How does a small helical protein grip a surface that is oily in some places and polar in others? This site, on an SRPBCC family protein from an Actinomycetes bacterium, combines a largely hydrophobic helix, strands bearing hydroxyl and aromatic groups, and charged loops.

Target sequence: MTEPGSTREARTHIEASPETVYAMVSDLPRMGEWSPENRGGEWLDGATGPAVGAKFKGHNKRKGGWSTKVTVTAAEPGKELAFETGKGETRWRYRFEPSGGGVDVVESFEIVKVPGAIARSLTKVATGVPWEGREDDMQAGMEETLRRLKSAAEAGG

Starting minibinder, 67 residues: NEFEELLEDPDNRKLFVAAVNIVYDEYRKRKKRSGDGGDDGNDPEFARLLARMKIEVIEFPPLFAPF

Predicted starting complex, target first:
């Protein structure tokens, strides 16, 4: 059962510089190149890239489609990219740790607030997965994102 | 108007319709258990359920993409 503050993370090693992989991940319109769920999107309110306070609308597709607005909370090239949904209901983070001539990339999320029963019921409609399985579903999504990111970065990024 | 902004996306509008159906089904179950037949959309209980639904949708955008 998911509780407030629940966290998950996925990790991979990539044979590319931290700065190169950061540049790929932080270019959020490109996220559809490796995310199994996010199809990319657009920066909002005059933002043109990843900076603290910048807002981005992501377009997602699973069983159904939906869009989600995020606000960037950390943007340190080659070190950290973070963003949160809405008013901080979930927090997402990428950390980049230099390792053996490449980088260890850690993607994580925190479920800060568990949604109410009506919102939980929408999970299955949108994703095809009921809320009770959504945390595991997002874990698998992070693992796939990092796998595709690794392949792309090592092929020349 | 966070709610209006959210509904500008056609996909989010489809999820909103689904949310209304969920609220209506919950309302109907409560009326069935109370033995009071549901009759119209002016029932204060239905209005309260709708208000709660709108808050839940705004505060927890229906889904989070793993990036």
């Amino acid at each position: 059962m998911t509780e407030p503050g629940s966290t998950r993370e996925a990790r991979t090693h990539i044979e590319a510089s931290p700065e190169t992989v950061y540049a790929m991940v932080s270019d959020l319109p490109r996220m559809g190149e490796w995310s199994p769920e996010n199809r990319g999107g657009e920066w909002l309110d005059g933002a043109t890239g990843p900076a603290v306070g910048a807002k981005f609308k992501g377009h997602n597709k699973r069983k159904g489609g939906w869009s989600t607005k995020v606000t960037v909370t950390a943007a340190e090239p080659g070190k950290e990219l973070a963003f949160e949904t809405g008013k901080g209901e979930t927090r997402w983070r990428y950390r980049f740790e230099p390792s053996g001539g490449g980088v260890d990339v850690v993607e994580s999320f925190e479920i800060v607030k568990v949604p109410g029963a009506i919102a939980r019921s929408l999970t299955k409609v949108a994703t095809g997965v009921p809320w009770e399985g959504r945390e595991d579903d997002m874990q698998a999504g992070m693992e796939e994102t990092l796998r595709r990111l690794k392949s792309a970065a090592e092929a020349g990024g | 108007n966070e709610f209006e902004e959210l509904l500008e996306d056609p996909d989010n509008r489809k999820l909103f319709v689904a949310a209304v159906n969920i609220v209506y089904d919950e309302y109907r179950k409560r009326k069935k258990r109370s033995g009071d037949g549901g009759d119209d959309g002016n029932d204060p209980e239905f209005a309260r359920l709708l208000a709660r639904m709108k808050i839940e949708v705004i505060e927890f955008p229906p889904l989070f993409a793993p990036f």

All structures and binding effects here come from computation rather than experiment. Each step makes replacements in the working design, the best binder so far.

## Step 1: Moving a branch

Q: What does L63I do to the predicted strength of the complex?

A: Nothing notable. On binder helix 3, leucine packs against target W66 and uses its backbone to hydrogen-bond with target W66 and T68. Isoleucine loses those bonds but adds packing with target T123 and A126, perhaps an even trade. Only improvements carry forward, so leucine stays.

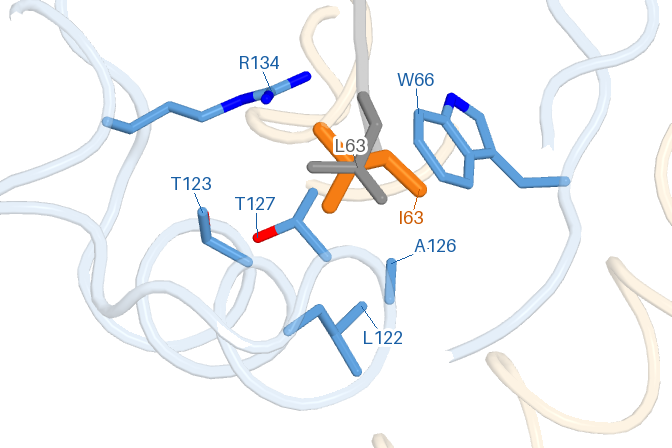
L63I, with the old side chain gray, the new one orange, and target residues including W66, T123 and A126 blue. These views use one predicted model apiece and draw its polar contacts as dashes; a bond that most other predictions lack is treated as absent in the text.

## Step 2: Two polar groups and an indole

Q: Is predicted binding lower or higher after I22S+F64Q+A65W?

A: Lower. Serine gives up isoleucine's packing against target S121 and L122, and glutamine loses phenylalanine's contact with target T90. Tryptophan, in the binder's tail, settles against target R134. Lost hydrophobic contact is a plausible cause, though no replacement is isolated.

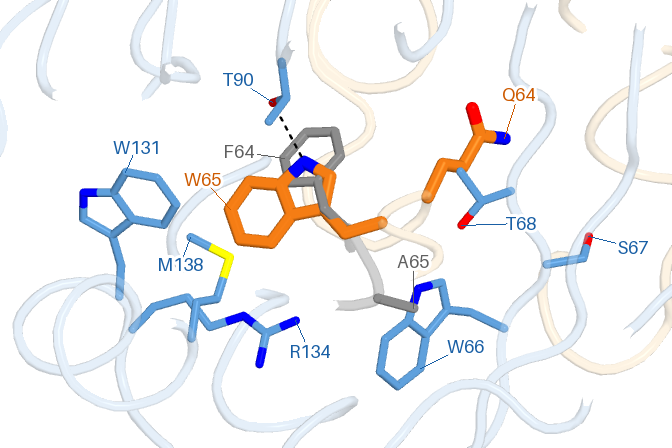
A65W and F64Q with target W66, T90 and R134.

## Step 3: Larger side chains

Q: If built, would E5Y+A18M+A65W be expected to bind better than the working design?

A: Probably not; it would fall short. Tyrosine on binder helix 1 trades a salt bridge with target K69 for packing. Methionine reaches target V125, and tryptophan meets target N38, F56 and G58. The added contact may not repay the lost charge pair.

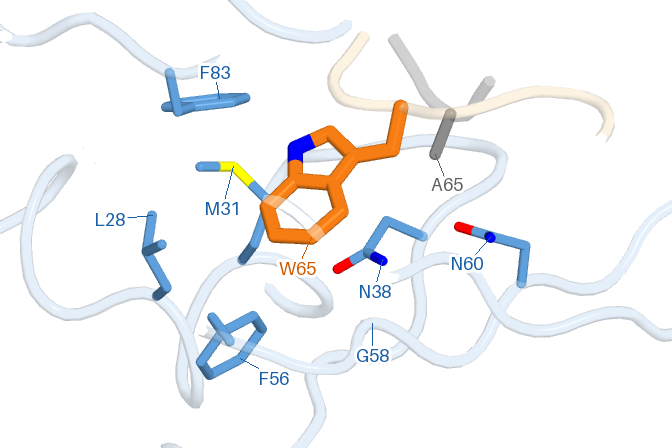
A65W with target N38, F56 and G58.

## Step 4: Across two helices

Q: How does K32R+L50M+P61A affect the complex's modelled strength?

A: Hardly at all. Binder positions 32 and 50 make no lasting target contact before or after. At binder position 61, proline only grazes target T68, while alanine forms a backbone hydrogen bond to it, with no net benefit in this combination.

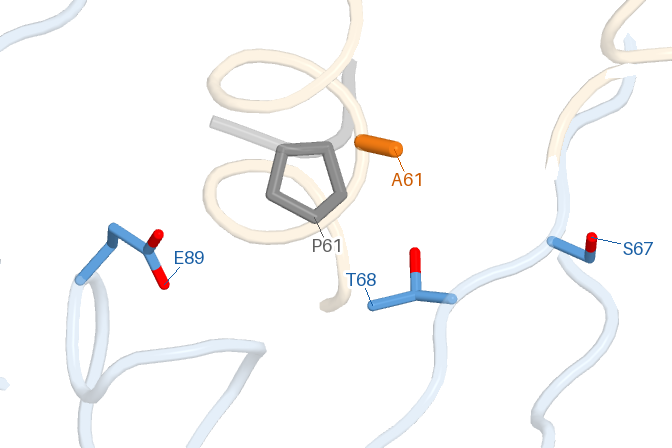
P61A with target S67, T68 and E89.

## Step 5: An acid near the tail

Q: Does computed binding fall or rise with V23M+F64D+P66L?

A: It falls. The original valine rests on target I118, phenylalanine on target T90, and proline on target E37 and W92. The variant cannot be placed reliably, so its contacts offer no explanation.

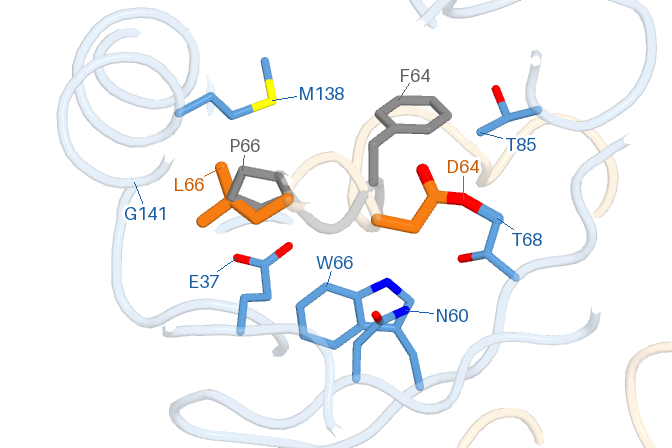
P66L and F64D with target E37, W66 and M138.

## Step 6: A ring at 53

Q: Would M53F beat the working design in predicted binding?

A: Probably not; it would trail. Methionine on binder helix 3 touches target I118. Phenylalanine also reaches target L122, but binder E56 loses its packing against target I118. The rigid ring may crowd that neighbor.

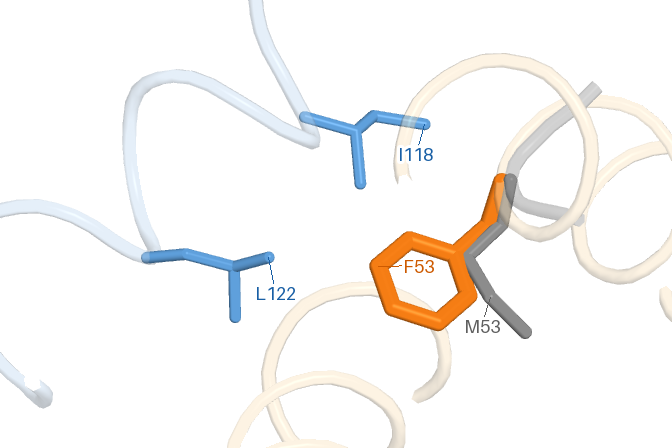
M53F with target I118 and L122.

## Step 7: A phenol at 19

Q: What does A19Y do to the computed strength of the complex?

A: Weakens it. Alanine on binder helix 2 sits against target L122. Tyrosine adds hydrogen bonds to target S121 and the backbone of I118, but binder I22 loses its hold on that serine. A small residue probably lets the helices fit together better.

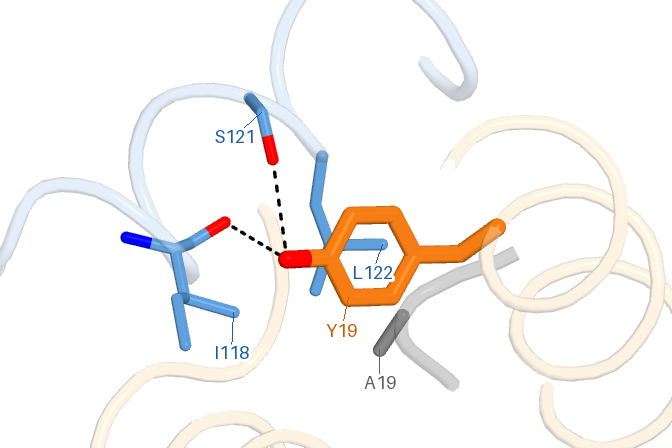
A19Y with target I118, S121 and L122.

## Step 8: Trimming and extending

Q: Is modelled binding lower or higher after V23A+L63T+P66M?

A: Neither; essentially the same. Alanine nearly lets go of target I118, while threonine stays with target W66. Methionine spreads further than proline, reaching target M138 and adding backbone hydrogen bonds with target S35 and E37. Gains and losses may cancel.

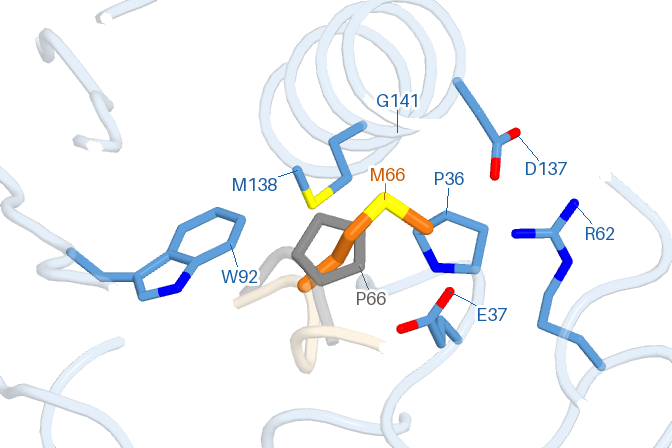
P66M with target P36, E37, W92 and M138.

## Step 9: One more carbon

Q: Would a V57I variant be expected to bind more tightly?

A: Probably not; it would tie the working design. Valine on binder helix 3 brushes target L122, and isoleucine packs against it, apparently too small a change to matter.

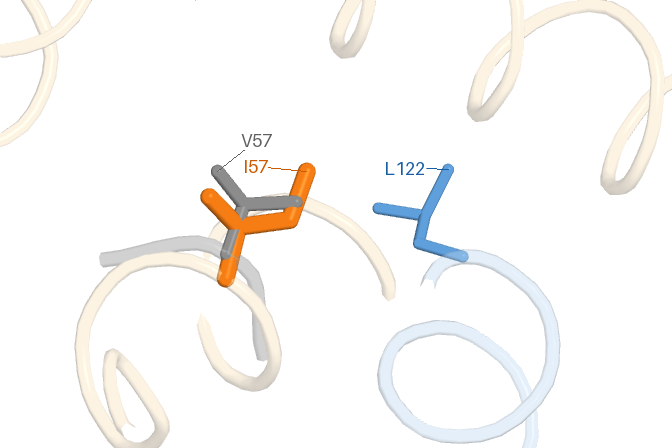
V57I with target L122.

## Step 10: A hydroxyl at 18

Q: How does A18T change the complex's predicted strength?

A: Not notably. Threonine on binder helix 2 firms up alanine's faint contact with target L122 and V125, while binder F67 loses target N38. A partly polar side chain may gain little from these oily partners.

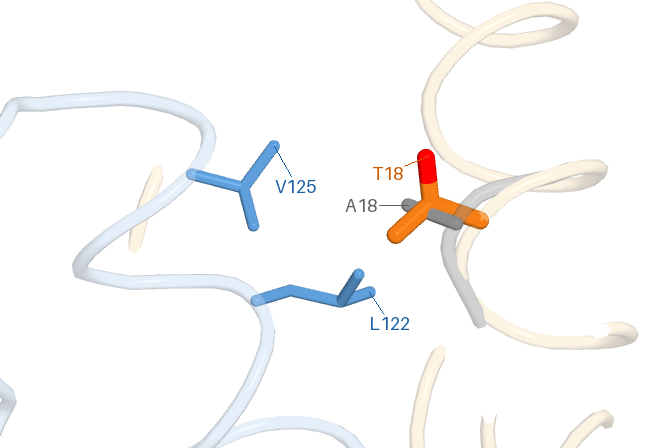
A18T with target L122 and V125.

## Step 11: Aromatic to aliphatic

Q: Is computed binding lower or higher after F64L?

A: About the same. Phenylalanine contacts target T90, whereas leucine finds target M138. This binder position seems not to require a ring.

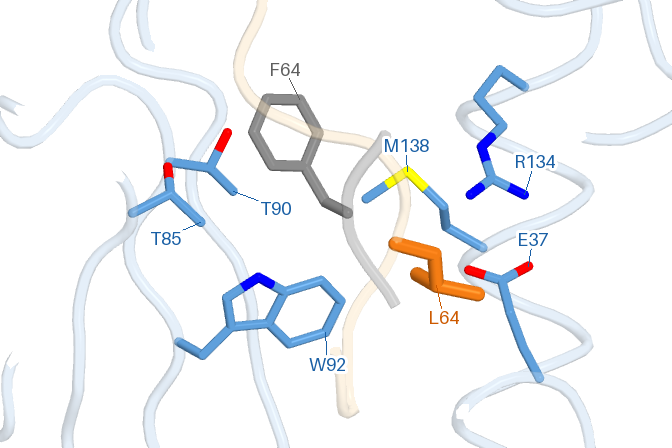
F64L with target T90 and M138.

## Step 12: A methionine and two prolines

Q: If built, would M53A+P62N+P66S be expected to outbind the working design?

A: Most likely, yes. Alanine retains methionine's contact with target I118. Where binder P62 only skims target L122, asparagine lies against target T85, G86 and E89, with backbone hydrogen bonds to target T85 and T90. Serine gives up packing on target W92 but gains backbone bonds with target S35 and E37.

Replacing proline frees the backbone and restores its NH group, which may help here, though no single replacement can take the credit. All three enter the working design.

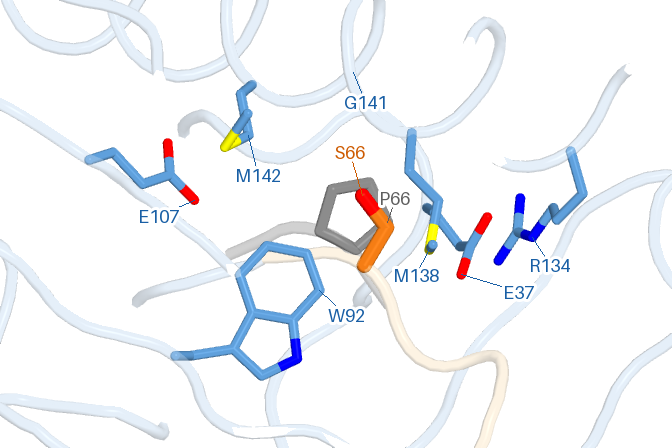
P66S with target E37, W92 and M138.

## Step 13: Small additions

Q: What does D9E+A53S+F67Y do to the complex's modelled strength?

A: Weakens it. Glutamate swaps a hydrogen bond to target S67 for a salt bridge with target K57. Serine stays against target I118. Tyrosine, at the binder's tip, loses packing with target V70 and a backbone bond to target Y94. Either new hydroxyl may be ill suited to its oily surroundings.

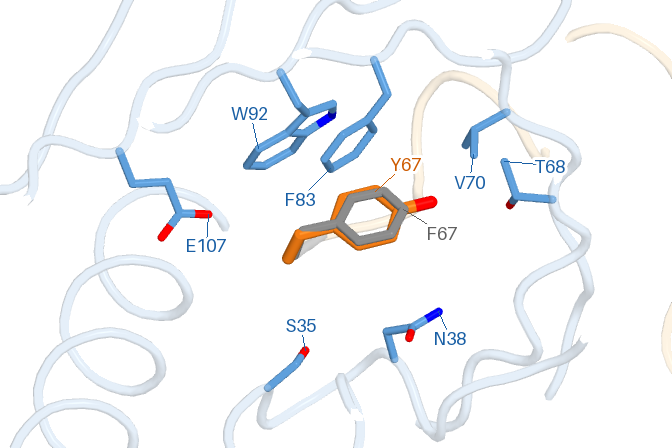
F67Y with target N38, V70, F83 and W92.

## Step 14: Reversing a charge

Q: Is predicted binding lower or higher after E56R?

A: Much lower. Glutamate on binder helix 3 hydrogen-bonds to the backbone of target A117, I118 and A119. Arginine loses those bonds and merely rests on target I118. These residues begin a helix, where exposed NH groups welcome negative charge, so glutamate likely supplies a cap that arginine cannot.

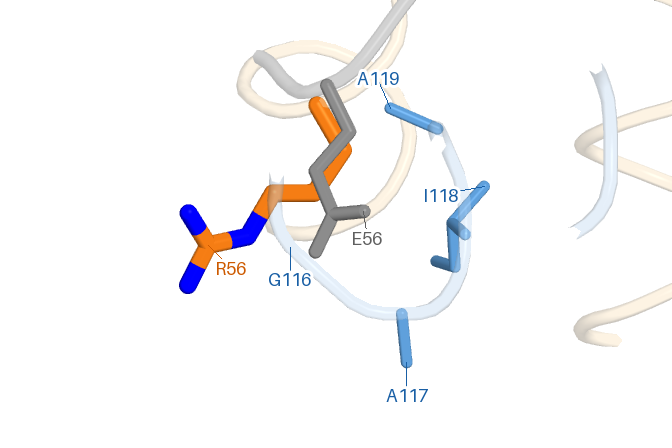
E56R with target G116, A117, I118 and A119.

## Step 15: Position 61 alone

Q: Would P61A be expected to bind better than the working design?

A: Most likely, yes. Both proline and alanine now make a backbone hydrogen bond to target T68. The gains lie nearby: binder V57 meets target L122, and binder E59 engages target P115 and G116, although binder N62 loses some contacts.

Alanine may let binder helix 3 settle differently, an effect that seems to depend on context, given the tie in step 4. P61A is kept.

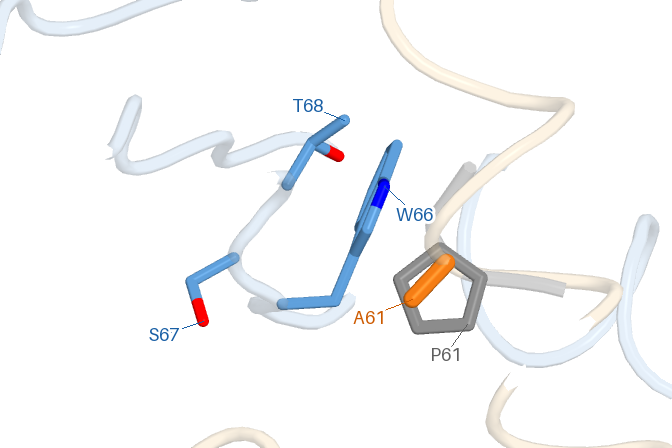
P61A with target W66, S67 and T68.

## Step 16: A ring, a thioether and an amide

Q: What does I22F+A53M+A65N do to the complex's computed strength?

A: Weakens it greatly. Phenylalanine exchanges isoleucine's contact with target L122 for target I118, which methionine also presses against. Asparagine adds hydrogen bonds to target T68 and W92, while binder F67 loses its bond to target T145. Crowding is plausible, but its source cannot be singled out.

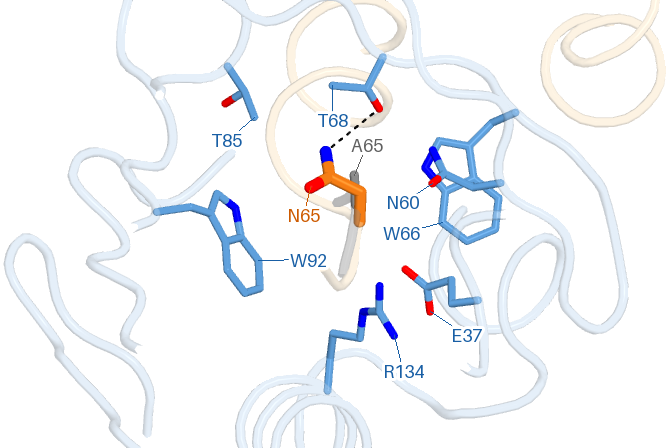
A65N with target T68 and W92.

## Step 17: Revisiting 63

Q: Is modelled binding lower or higher after L63I in the current working design?

A: Higher. Unlike in step 1, leucine now faces target E89 and P115, with a backbone hydrogen bond to target T90. Isoleucine preserves these and adds target K113. Binder N62 also gains a hydrogen bond to target E89, and binder F64 reaches target M138. The branch apparently suits these new surroundings, and L63I carries forward.

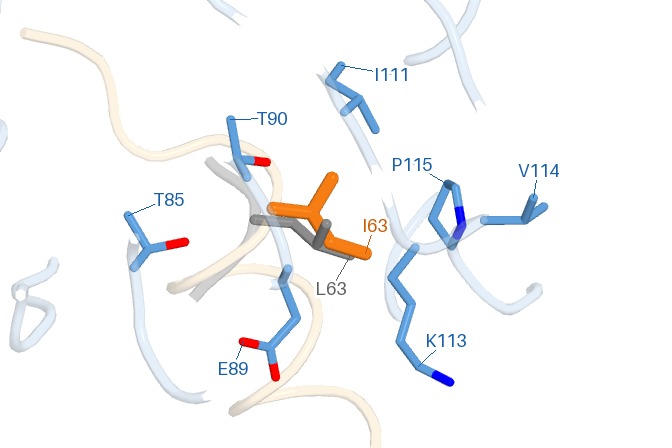
L63I with target E89, T90, K113 and P115.

## Step 18: Adding volume

Q: If built, would A19V+N62Q+A65W be expected to outbind the working design?

A: Probably not; it would fall far short. Valine adds contact with target I118 as binder I22 and V23 lose packing. Glutamine drops asparagine's hydrogen bonds to target T68 and E89, and tryptophan extends beyond target T68 to N38, V70 and T85. Any of these enlargements could disturb a close fit.

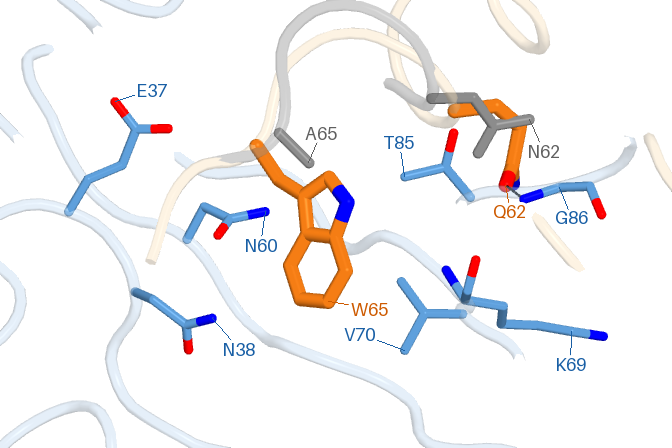
A65W and N62Q with target N38, V70, T85 and G86.

## What this target wants

The best design comes from step 17 and carries M53A+P61A+P62N+L63I+P66S. It is predicted to bind far better than the start, with a confidently modelled interface.

Final sequence: NEFEELLEDPDNRKLFVAAVNIVYDEYRKRKKRSGDGGDDGNDPEFARLLARAKIEVIEFANIFASF

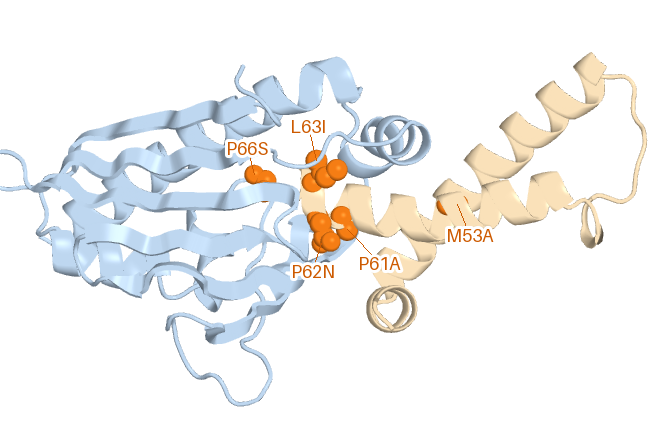
The final complex, with the target pale blue, the binder pale orange, and side chains that differ from the start as orange spheres.

The predictions most clearly favor glutamate at binder position 56, capping the target helix that begins at A117. Along that helix, they favor a close hydrophobic fit from binder L15, A19, I22, V23, V57 and F60, with small residues at binder positions 19 and 53. Binder E2, E5 and E59 pair with target K87, K69 and K113, though none is tested alone.

Toward the binder's tail, the favored arrangement has no prolines: alanine at 61, short polar side chains at 62 and 66, isoleucine at 63 in that context, a hydrophobic residue at 64, and phenylalanine at 67 against target V70, F83 and W92.

The predictions argue against arginine at binder position 56 and aromatic rings at 19 or 53. Enlarging binder A65 or making F64 polar also looks risky, though that evidence comes only from combined replacements. Extra contact alone often leaves predicted binding unchanged or worse, so judge each side chain by what happens to its neighbors too.